The target is a type II toxin-antitoxin system RelE/ParE family toxin from Aurantimonas.

Target sequence: MPLDVRFDPHAERDLDAIGEFIAKDSPANAVRFLDRVEGFCQKLAEFPEKGRARPDIAPGIRSYSFELRVQVAYRVEDDHLVILRILYAGQRYEDTPD

Starting nanobody, numbered sequentially along the chain: QVKLEESGGGLVQAGRSLRLSCAASEHFSNFRYMGWFRQAPGKERESVAVIFISGNFISYADSVKGRFTISRDNAKKTLYLQMNSLKPEDTAVYYCAANGKSGVNTLSWGQGTQVTVSS

Predicted structure:
Amino acid sequence: MPLDVRFDPHAERDLDAIGEFIAKDSPANAVRFLDRVEGFCQKLAEFPEKGRARPDIAPGIRSYSFELRVQVAYRVEDDHLVILRILYAGQRYEDTPD
Amino acid sequence: QVKLEESGGGLVQAGRSLRLSCAASEHFSNFRYMGWFRQAPGKERESVAVIFISGNFISYADSVKGRFTISRDNAKKTLYLQMNSLKPEDTAVYYCAANGKSGVNTLSWGQGTQVTVSS
Repeated sequence: MPLDVRFDPHAERDLDAIGEFIAKDSPANAVRFLDRVEGFCQKLAEFPEKGRARPDIAPGIRSYSFELRVQVAYRVEDDHLVILRILYAGQRYEDTPD
Repeated sequence: QVKLEESGGGLVQAGRSLRLSCAASEHFSNFRYMGWFRQAPGKERESVAVIFISGNFISYADSVKGRFTISRDNAKKTLYLQMNSLKPEDTAVYYCAANGKSGVNTLSWGQGTQVTVSS
């Protein structure tokens, strides 16, 4: 019954940037981080209501903290979980570039 | 989708060298990272060497540092693993893997190539 997970292009670029940031110090840690993000997104697709509603950003947007330094912003669309942004180390959704 | 094909495995005496190749069906710019993994009988698959394509950041498992070298040829879409000073404990099926940029973890695997190191 899990929703199918899709990534907005902005979220894909977020992952690329975070992965590279970690990899410059430890490629092994970057691989493990990417694996954990995938597992988290799959679990979120099973229980999409667990995230905090963010009507301050826009209707339908939710966010969920993943580990201490990561926030995942997402929206449910029909039968998909759409990952909108992945925010690292205190980045805020409102401050992310378009 | 992404197709990965390993080659270069075989039977080799301890102390000798082998070079593995992995031909990819896509340009490496489509991947976040690529790597070599291995699985010995009765053991879990383990990471051997990983390269992050952007920035060219490389990591090795402790058991192979100083002996194995990962490298790539972007024009040939080929990833290499130079394995020097081979030991019997390096005996395993070696797999090439690539993590795509589309989606979180579109990890694609080759079929594997057997490396057997005799003492």

All structures and binding outcomes here are computed predictions, with nothing measured at the bench.

The first variant carries S59V, in the nanobody's CDR2, where the serine rests against the target's P27. The edit is predicted to be deleterious, and the starting design remains the parent. The model finds no convincing way to dock the variant, perhaps because a branched side chain fits poorly so close to the proline.

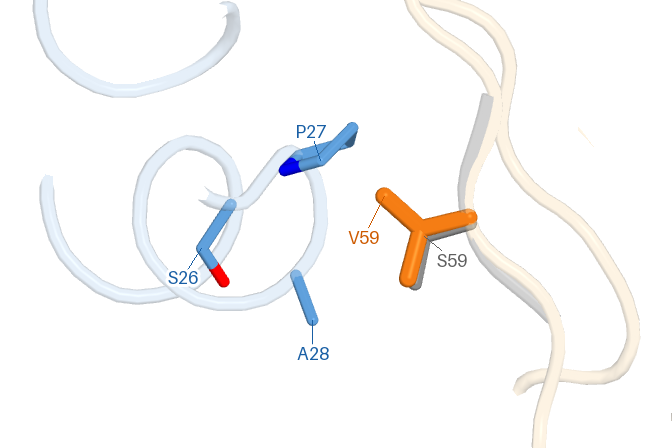
S59V overlaid on the parent's pose near target S26, P27 and A28, with the old side chain in gray, the new one in orange and target residues in blue. Here and below, any dashes link polar atoms that lie close in one sampled model; the text counts only contacts that most of the models share.

Next comes R32E+S59F. R32, in CDR1, forms a salt bridge with the target's D16 and lies against L15 and L34, while S59 meets P27. This pair is predicted to be strongly deleterious, and no reliable complex emerges. Glutamate would face D16 with a like charge and phenylalanine may crowd P27, so either could be responsible.

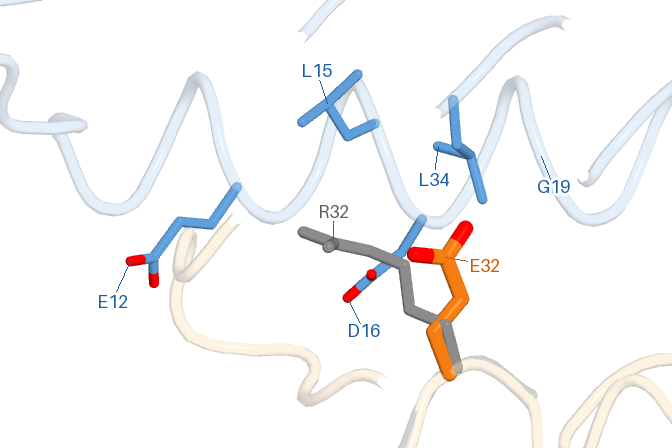
R32E overlaid on the parent's pose, with target E12, L15, D16, G19 and L34.

F52N+S54A+S59I makes three edits in CDR2. F52 covers the target's A23, P27, A30, V31 and L34, S54 hydrogen-bonds to E20, and S59 touches P27. The prediction is strongly deleterious, with the binding geometry left unresolved. A small, polar asparagine seems a poor cover for so much hydrophobic surface, though its effect cannot be separated from the others.

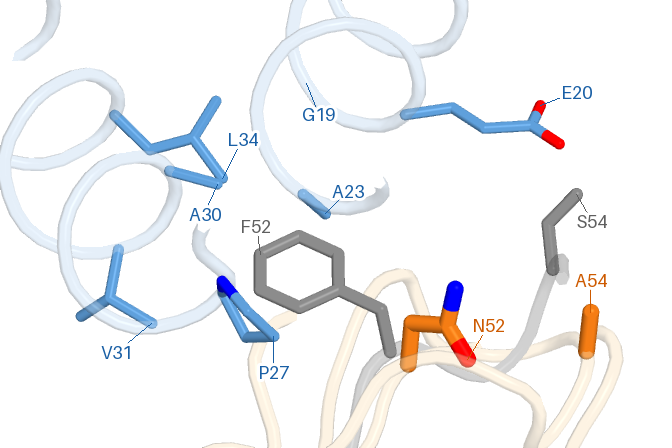
F52N and S54A overlaid on the parent's pose, with target G19, E20, A23, P27, A30, V31 and L34.

N99K changes a CDR3 asparagine that makes no consistent contact with the target. It is predicted to be strongly beneficial, and this variant becomes the parent. The lysine forms a salt bridge with the target's E38, probably because it has both the reach and the charge that asparagine lacks. Two hydrogen bonds also appear elsewhere, from binder R32 to the backbone of target E12 and from the backbone of binder G55 to target E20.

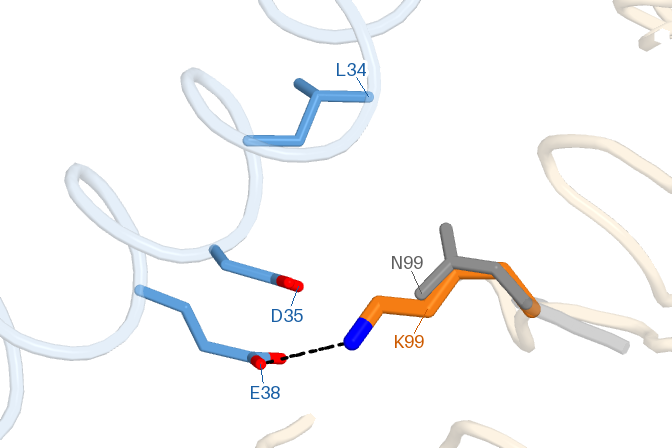
N99K beside target L34, D35 and E38.

In I58K+K101R+S102E, the CDR2 isoleucine has no regular partner on the target, while in CDR3, K101 only grazes the target's E12 and S102 hydrogen-bonds to it. The combination is predicted to be beneficial, and all three edits pass into the new parent. R101 forms a salt bridge with target D16, E102 bonds to E12 through its backbone, and K58 still has no steady contact. The added salt bridge is a plausible explanation, but no variant tests it alone.

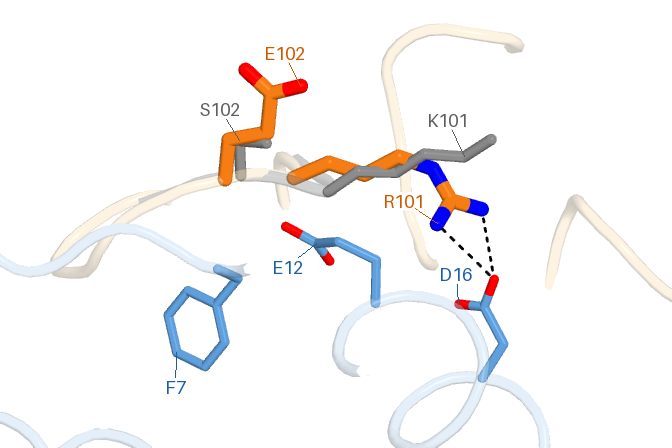
S102E and K101R with target F7, E12 and D16.

R32N+N105S edits both CDR1 and CDR3. In this parent, R32 pairs with the target's E12 and D16, hydrogen-bonds to the E12 backbone and leans on L15 and L34. The backbone of N105 bonds to target E38. The variant is predicted to be strongly deleterious and cannot be placed with confidence. Serine could in principle keep a backbone bond, so suspicion falls on losing the arginine's charge and length.

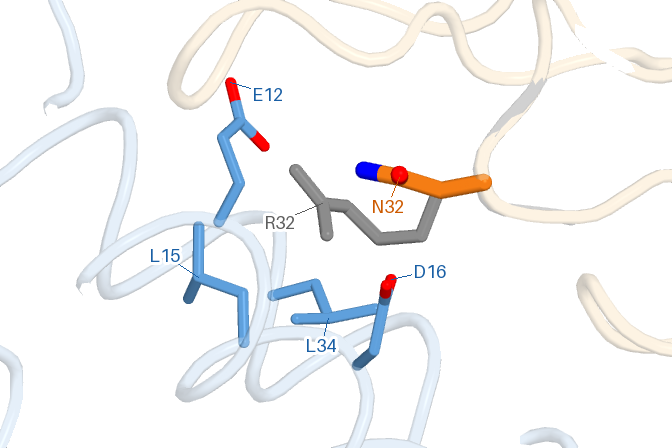
R32N overlaid on the parent's pose, with target E12, L15, D16 and L34.

F57W+R101E+N105H replaces a CDR2 ring lying on the target's E20, A23 and K24, the arginine paired with D16, and the residue whose backbone bonds to E38. A strongly deleterious effect is predicted, again without a trustworthy pose. E101 would turn attraction to D16 into repulsion, although the larger rings at 57 and 105 may also contribute.

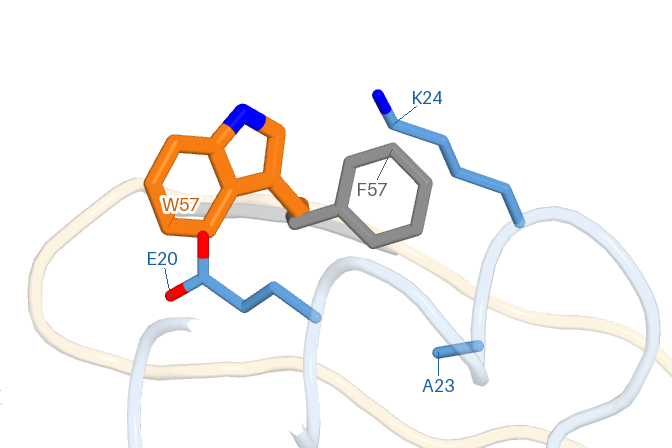
F57W overlaid on the parent's pose, with target E20, A23 and K24.

The next variant is G55P+S59P+R101G. The G55 backbone bonds to the target's E20, S59 now bonds to the A23 backbone while touching A23 and P27, and R101 pairs with D16. Together the edits are predicted to be strongly deleterious, and the model settles on no clear complex. Proline lacks both a backbone NH and a hydroxyl, and glycine has no charge, so all three polar links are at risk.

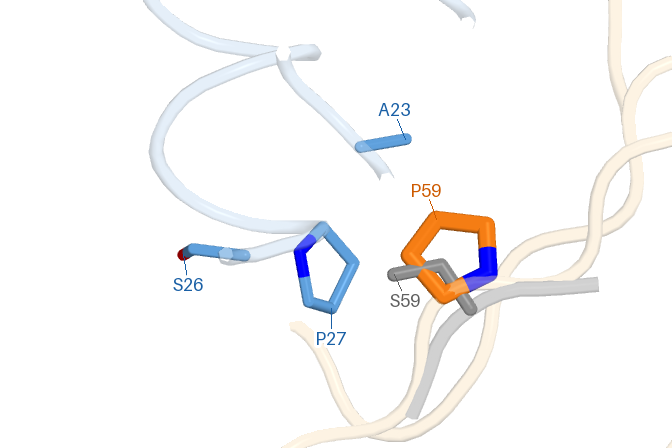
S59P overlaid on the parent's pose, with target A23, S26 and P27.

R32E+K99L alters the arginine that engages the target's E12 and D16 and the lysine that engages E38. This too is predicted to be strongly deleterious, with no dependable docking. Reversing one positive charge and removing another probably spoils the match to both acidic sites.

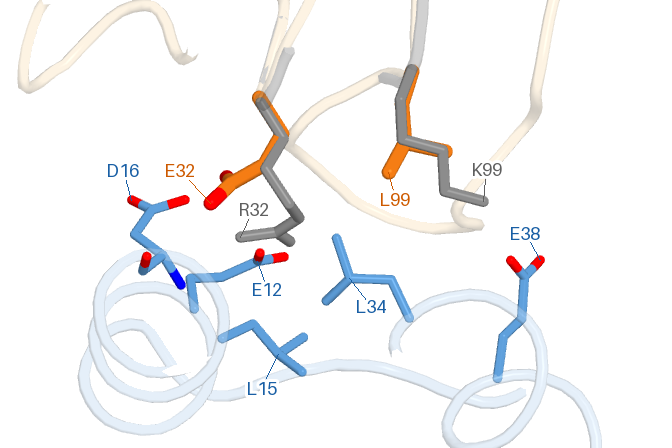
R32E and K99L overlaid on the parent's pose, with target E12, L15, D16, L34 and E38.

R32K+S59M+R101H swaps the two arginines facing the target's D16, along with the serine tucked against A23 and P27. The predicted effect is strongly deleterious, and the pose is uncertain. Lysine keeps the charge but offers fewer hydrogen bonds, histidine is shorter and mostly neutral, and methionine needs more room than serine. Any of these could matter.

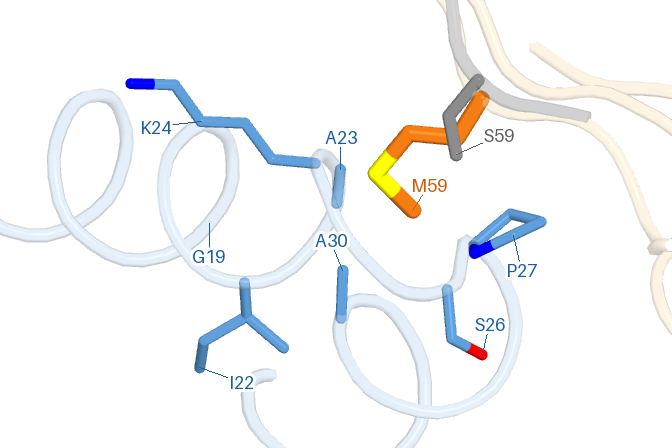
S59M overlaid on the parent's pose, with target G19, I22, A23, K24, S26, P27 and A30.

V50M edits a CDR2 valine that sits against the target's P27. On its own, it is predicted to be strongly deleterious. The methionine keeps P27 and reaches V31, but two framework contacts disappear: binder F37 leaves target V31, and binder S47 loses its hydrogen bond to the A28 backbone. The longer side chain may wedge the surfaces apart, costing more than its extra contact provides.

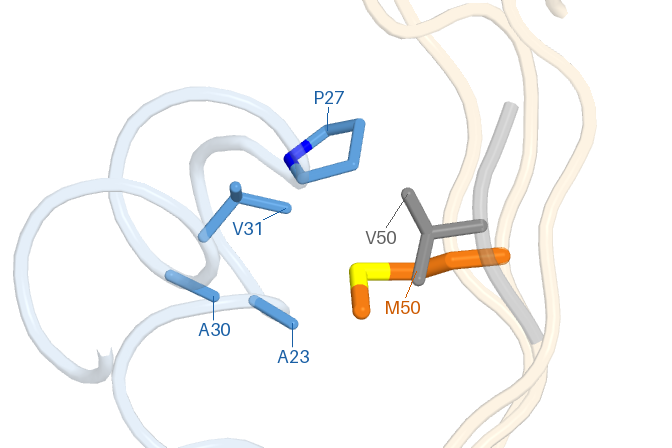
V50M with target A23, P27, A30 and V31.

In R32Y+Y33E+G55Y, the outgoing residues are the arginine at the target's E12 and D16, a CDR1 tyrosine lying on V31 and L34, and the glycine whose backbone bonds to E20. The set is predicted to be strongly deleterious and yields no credible complex. Likely costs include the lost salt bridges, an acid against hydrophobic residues, and a ring where there was no side chain.

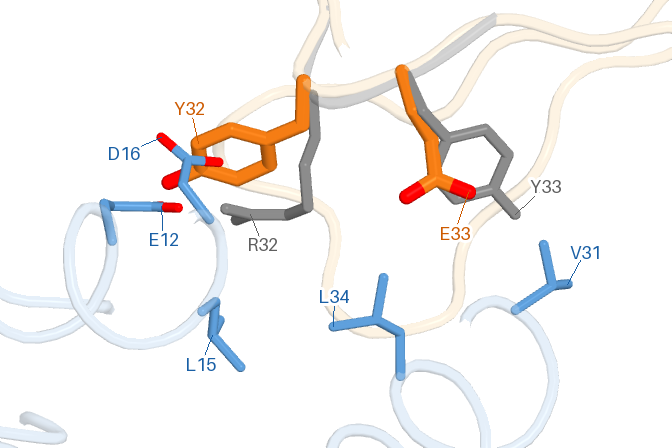
R32Y and Y33E overlaid on the parent's pose, with target E12, L15, D16, V31 and L34.

F57M+G103V changes the ring over the target's E20, A23 and K24 and a CDR3 glycine that just brushes V5 and F7. The outcome is predicted to be strongly deleterious. M57 keeps E20 and K24 but loses A23, V103 finds no steady partner, and binder F37 comes away from target V31. Looser packing may be the cause, though these modest changes do not fully explain so large a drop.

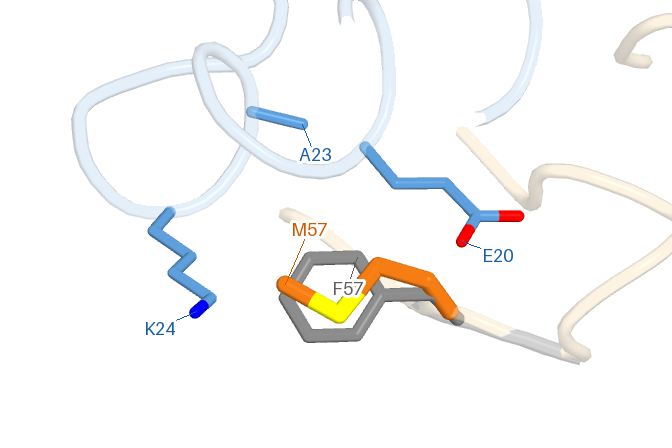
F57M with target E20, A23 and K24.

Y33W replaces the tyrosine resting on the target's V31 and L34. It is predicted to be neutral, and the parent is kept. Tryptophan holds on to V31, but neither it nor binder R32 now packs against L34. The site appears to tolerate a larger aromatic ring without rewarding it.

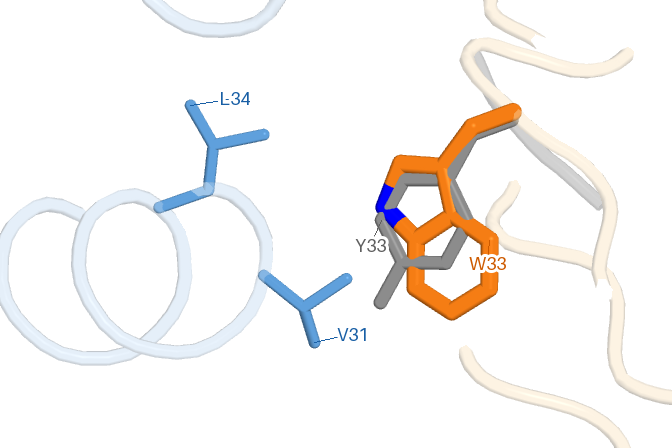
Y33W with target V31 and L34.

S54F+F57Y edits a serine that by now only skims the target's D16 and E20, plus the phenylalanine on E20, A23 and K24. The prediction is neutral, so neither edit is carried forward. F54 lies against D16, and Y57 retains all three neighbors. Tyrosine presumably preserves the flat face that phenylalanine supplies, while the added bulk at 54 brings no evident gain.

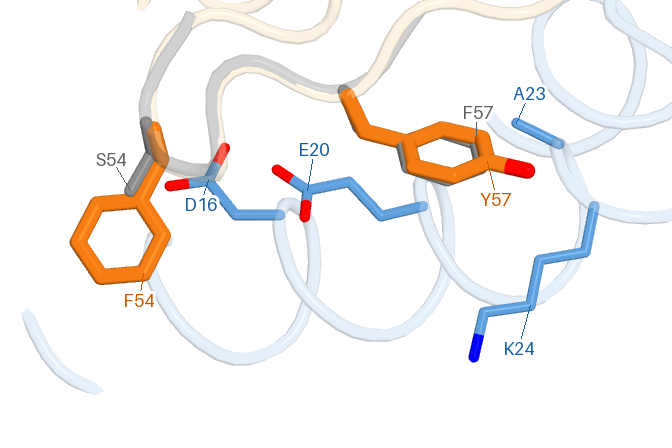
F57Y and S54F with target D16, E20, A23 and K24.

S54A+G103T changes that same serine near the target's D16 and E20, and the glycine in faint contact with V5 and F7. This variant is predicted to be beneficial and takes over as the parent. A54 packs against D16, and T103 hydrogen-bonds to the backbone of V5. Nearby, binder R101 adds a salt bridge to target E12, E102 forms a backbone-to-backbone bond with F7, and V104 packs on F7, although R32 loses L34.

CDR3 thus seems to settle along the target's strand. Threonine is about the size of the valine tried earlier, so its hydroxyl may be what helps, but neither edit in this pair is tested alone.

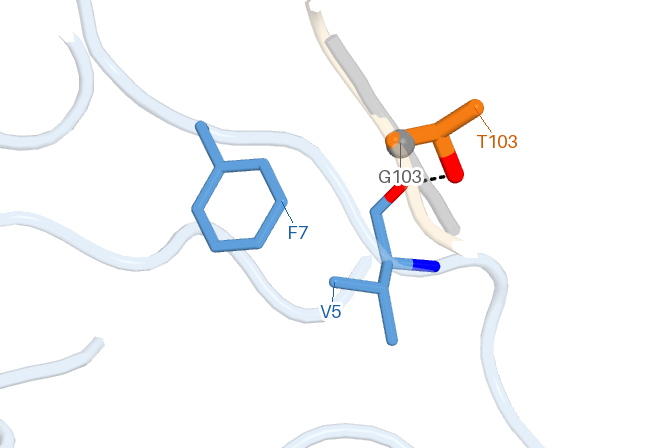
G103T with target V5 and F7.

S59F is tried by itself on this parent, where the serine bonds to the target's A23 backbone and nestles against A23 and P27. It is predicted to be strongly deleterious, leaving no well-defined pose. The ring removes the hydroxyl and probably overfills a tight space, which would fit the earlier result with valine.

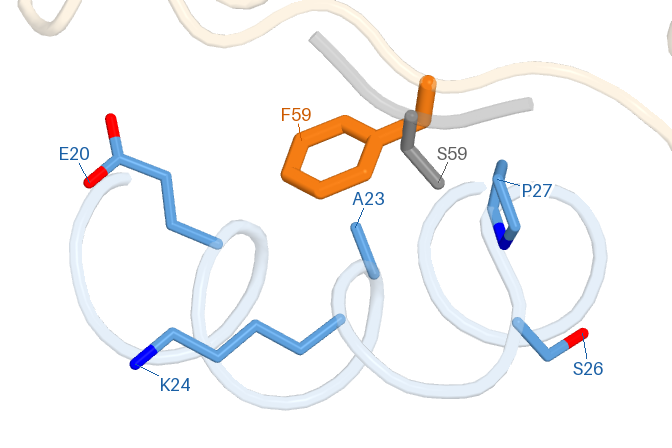
S59F overlaid on the parent's pose, with target E20, A23, K24, S26 and P27.

V50G+S59T+R101G changes the valine on the target's P27, the serine at A23 and P27, and the arginine now bridging E12 and D16. The model predicts a strongly deleterious effect and cannot dock the variant reliably. The glycines give up packing and salt bridges, while threonine keeps a hydroxyl but adds a branch. With all three changed, it is unclear whether threonine alone would fit.

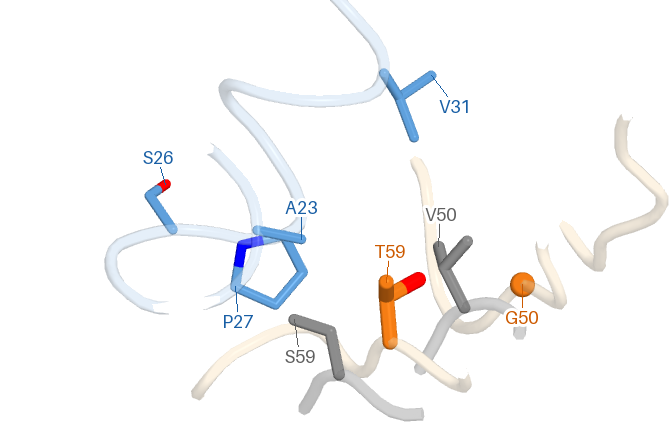
S59T and V50G overlaid on the parent's pose, with target A23, S26, P27 and V31.

The best design overall carries S54A+I58K+N99K+K101R+S102E+G103T. It has a confidently modelled interface and is predicted to bind far better than the starting nanobody.

Final sequence: QVKLEESGGGLVQAGRSLRLSCAASEHFSNFRYMGWFRQAPGKERESVAVIFIAGNFKSYADSVKGRFTISRDNAKKTLYLQMNSLKPEDTAVYYCAAKGRETVNTLSWGQGTQVTVSS

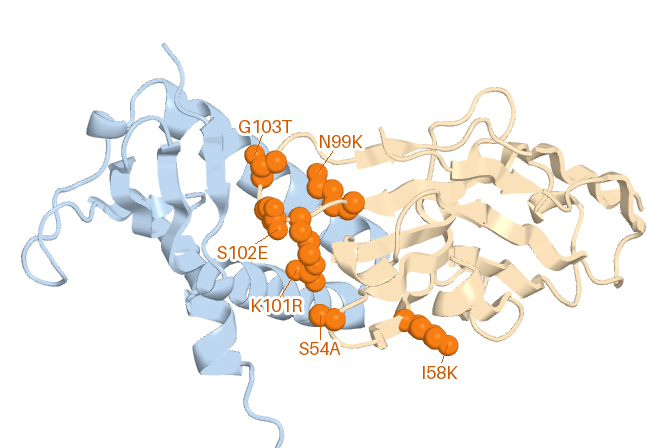
The whole final complex, with the target in pale blue, the binder in pale orange and side chains that differ from the start as orange spheres.

Against this target, the predictions favor long, positive side chains facing the acidic residues on its helices: binder R32 and R101 at target E12 and D16, and K99 at E38. Lysine at 99 is the only gain traced to a single edit. Every variant that removes or reverses one of these charges fares much worse, though each also carries other edits.

The hydrophobic surface between those acids, and the helix face beside it, appear to want aromatic rings. Binder F52 covers target A23, A30 and L34, tyrosine or tryptophan at 33 meets V31, and phenylalanine or tyrosine at 57 lies along E20, A23 and K24. Hydrogen bonds secure the edges, with the G55 backbone reaching target E20, and E102 and T103 meeting the backbone of the strand from V5 to F7, where binder V104 also packs.

Around the target's P27, the predictions favor keeping side chains small. Valine at 50 and serine at 59 seem to leave room for framework residues F37 and S47 to reach the target, and no variant replacing either matches its parent. The main things to avoid are added bulk there, acidic side chains aimed at the target's acids, and polar replacements for the central rings.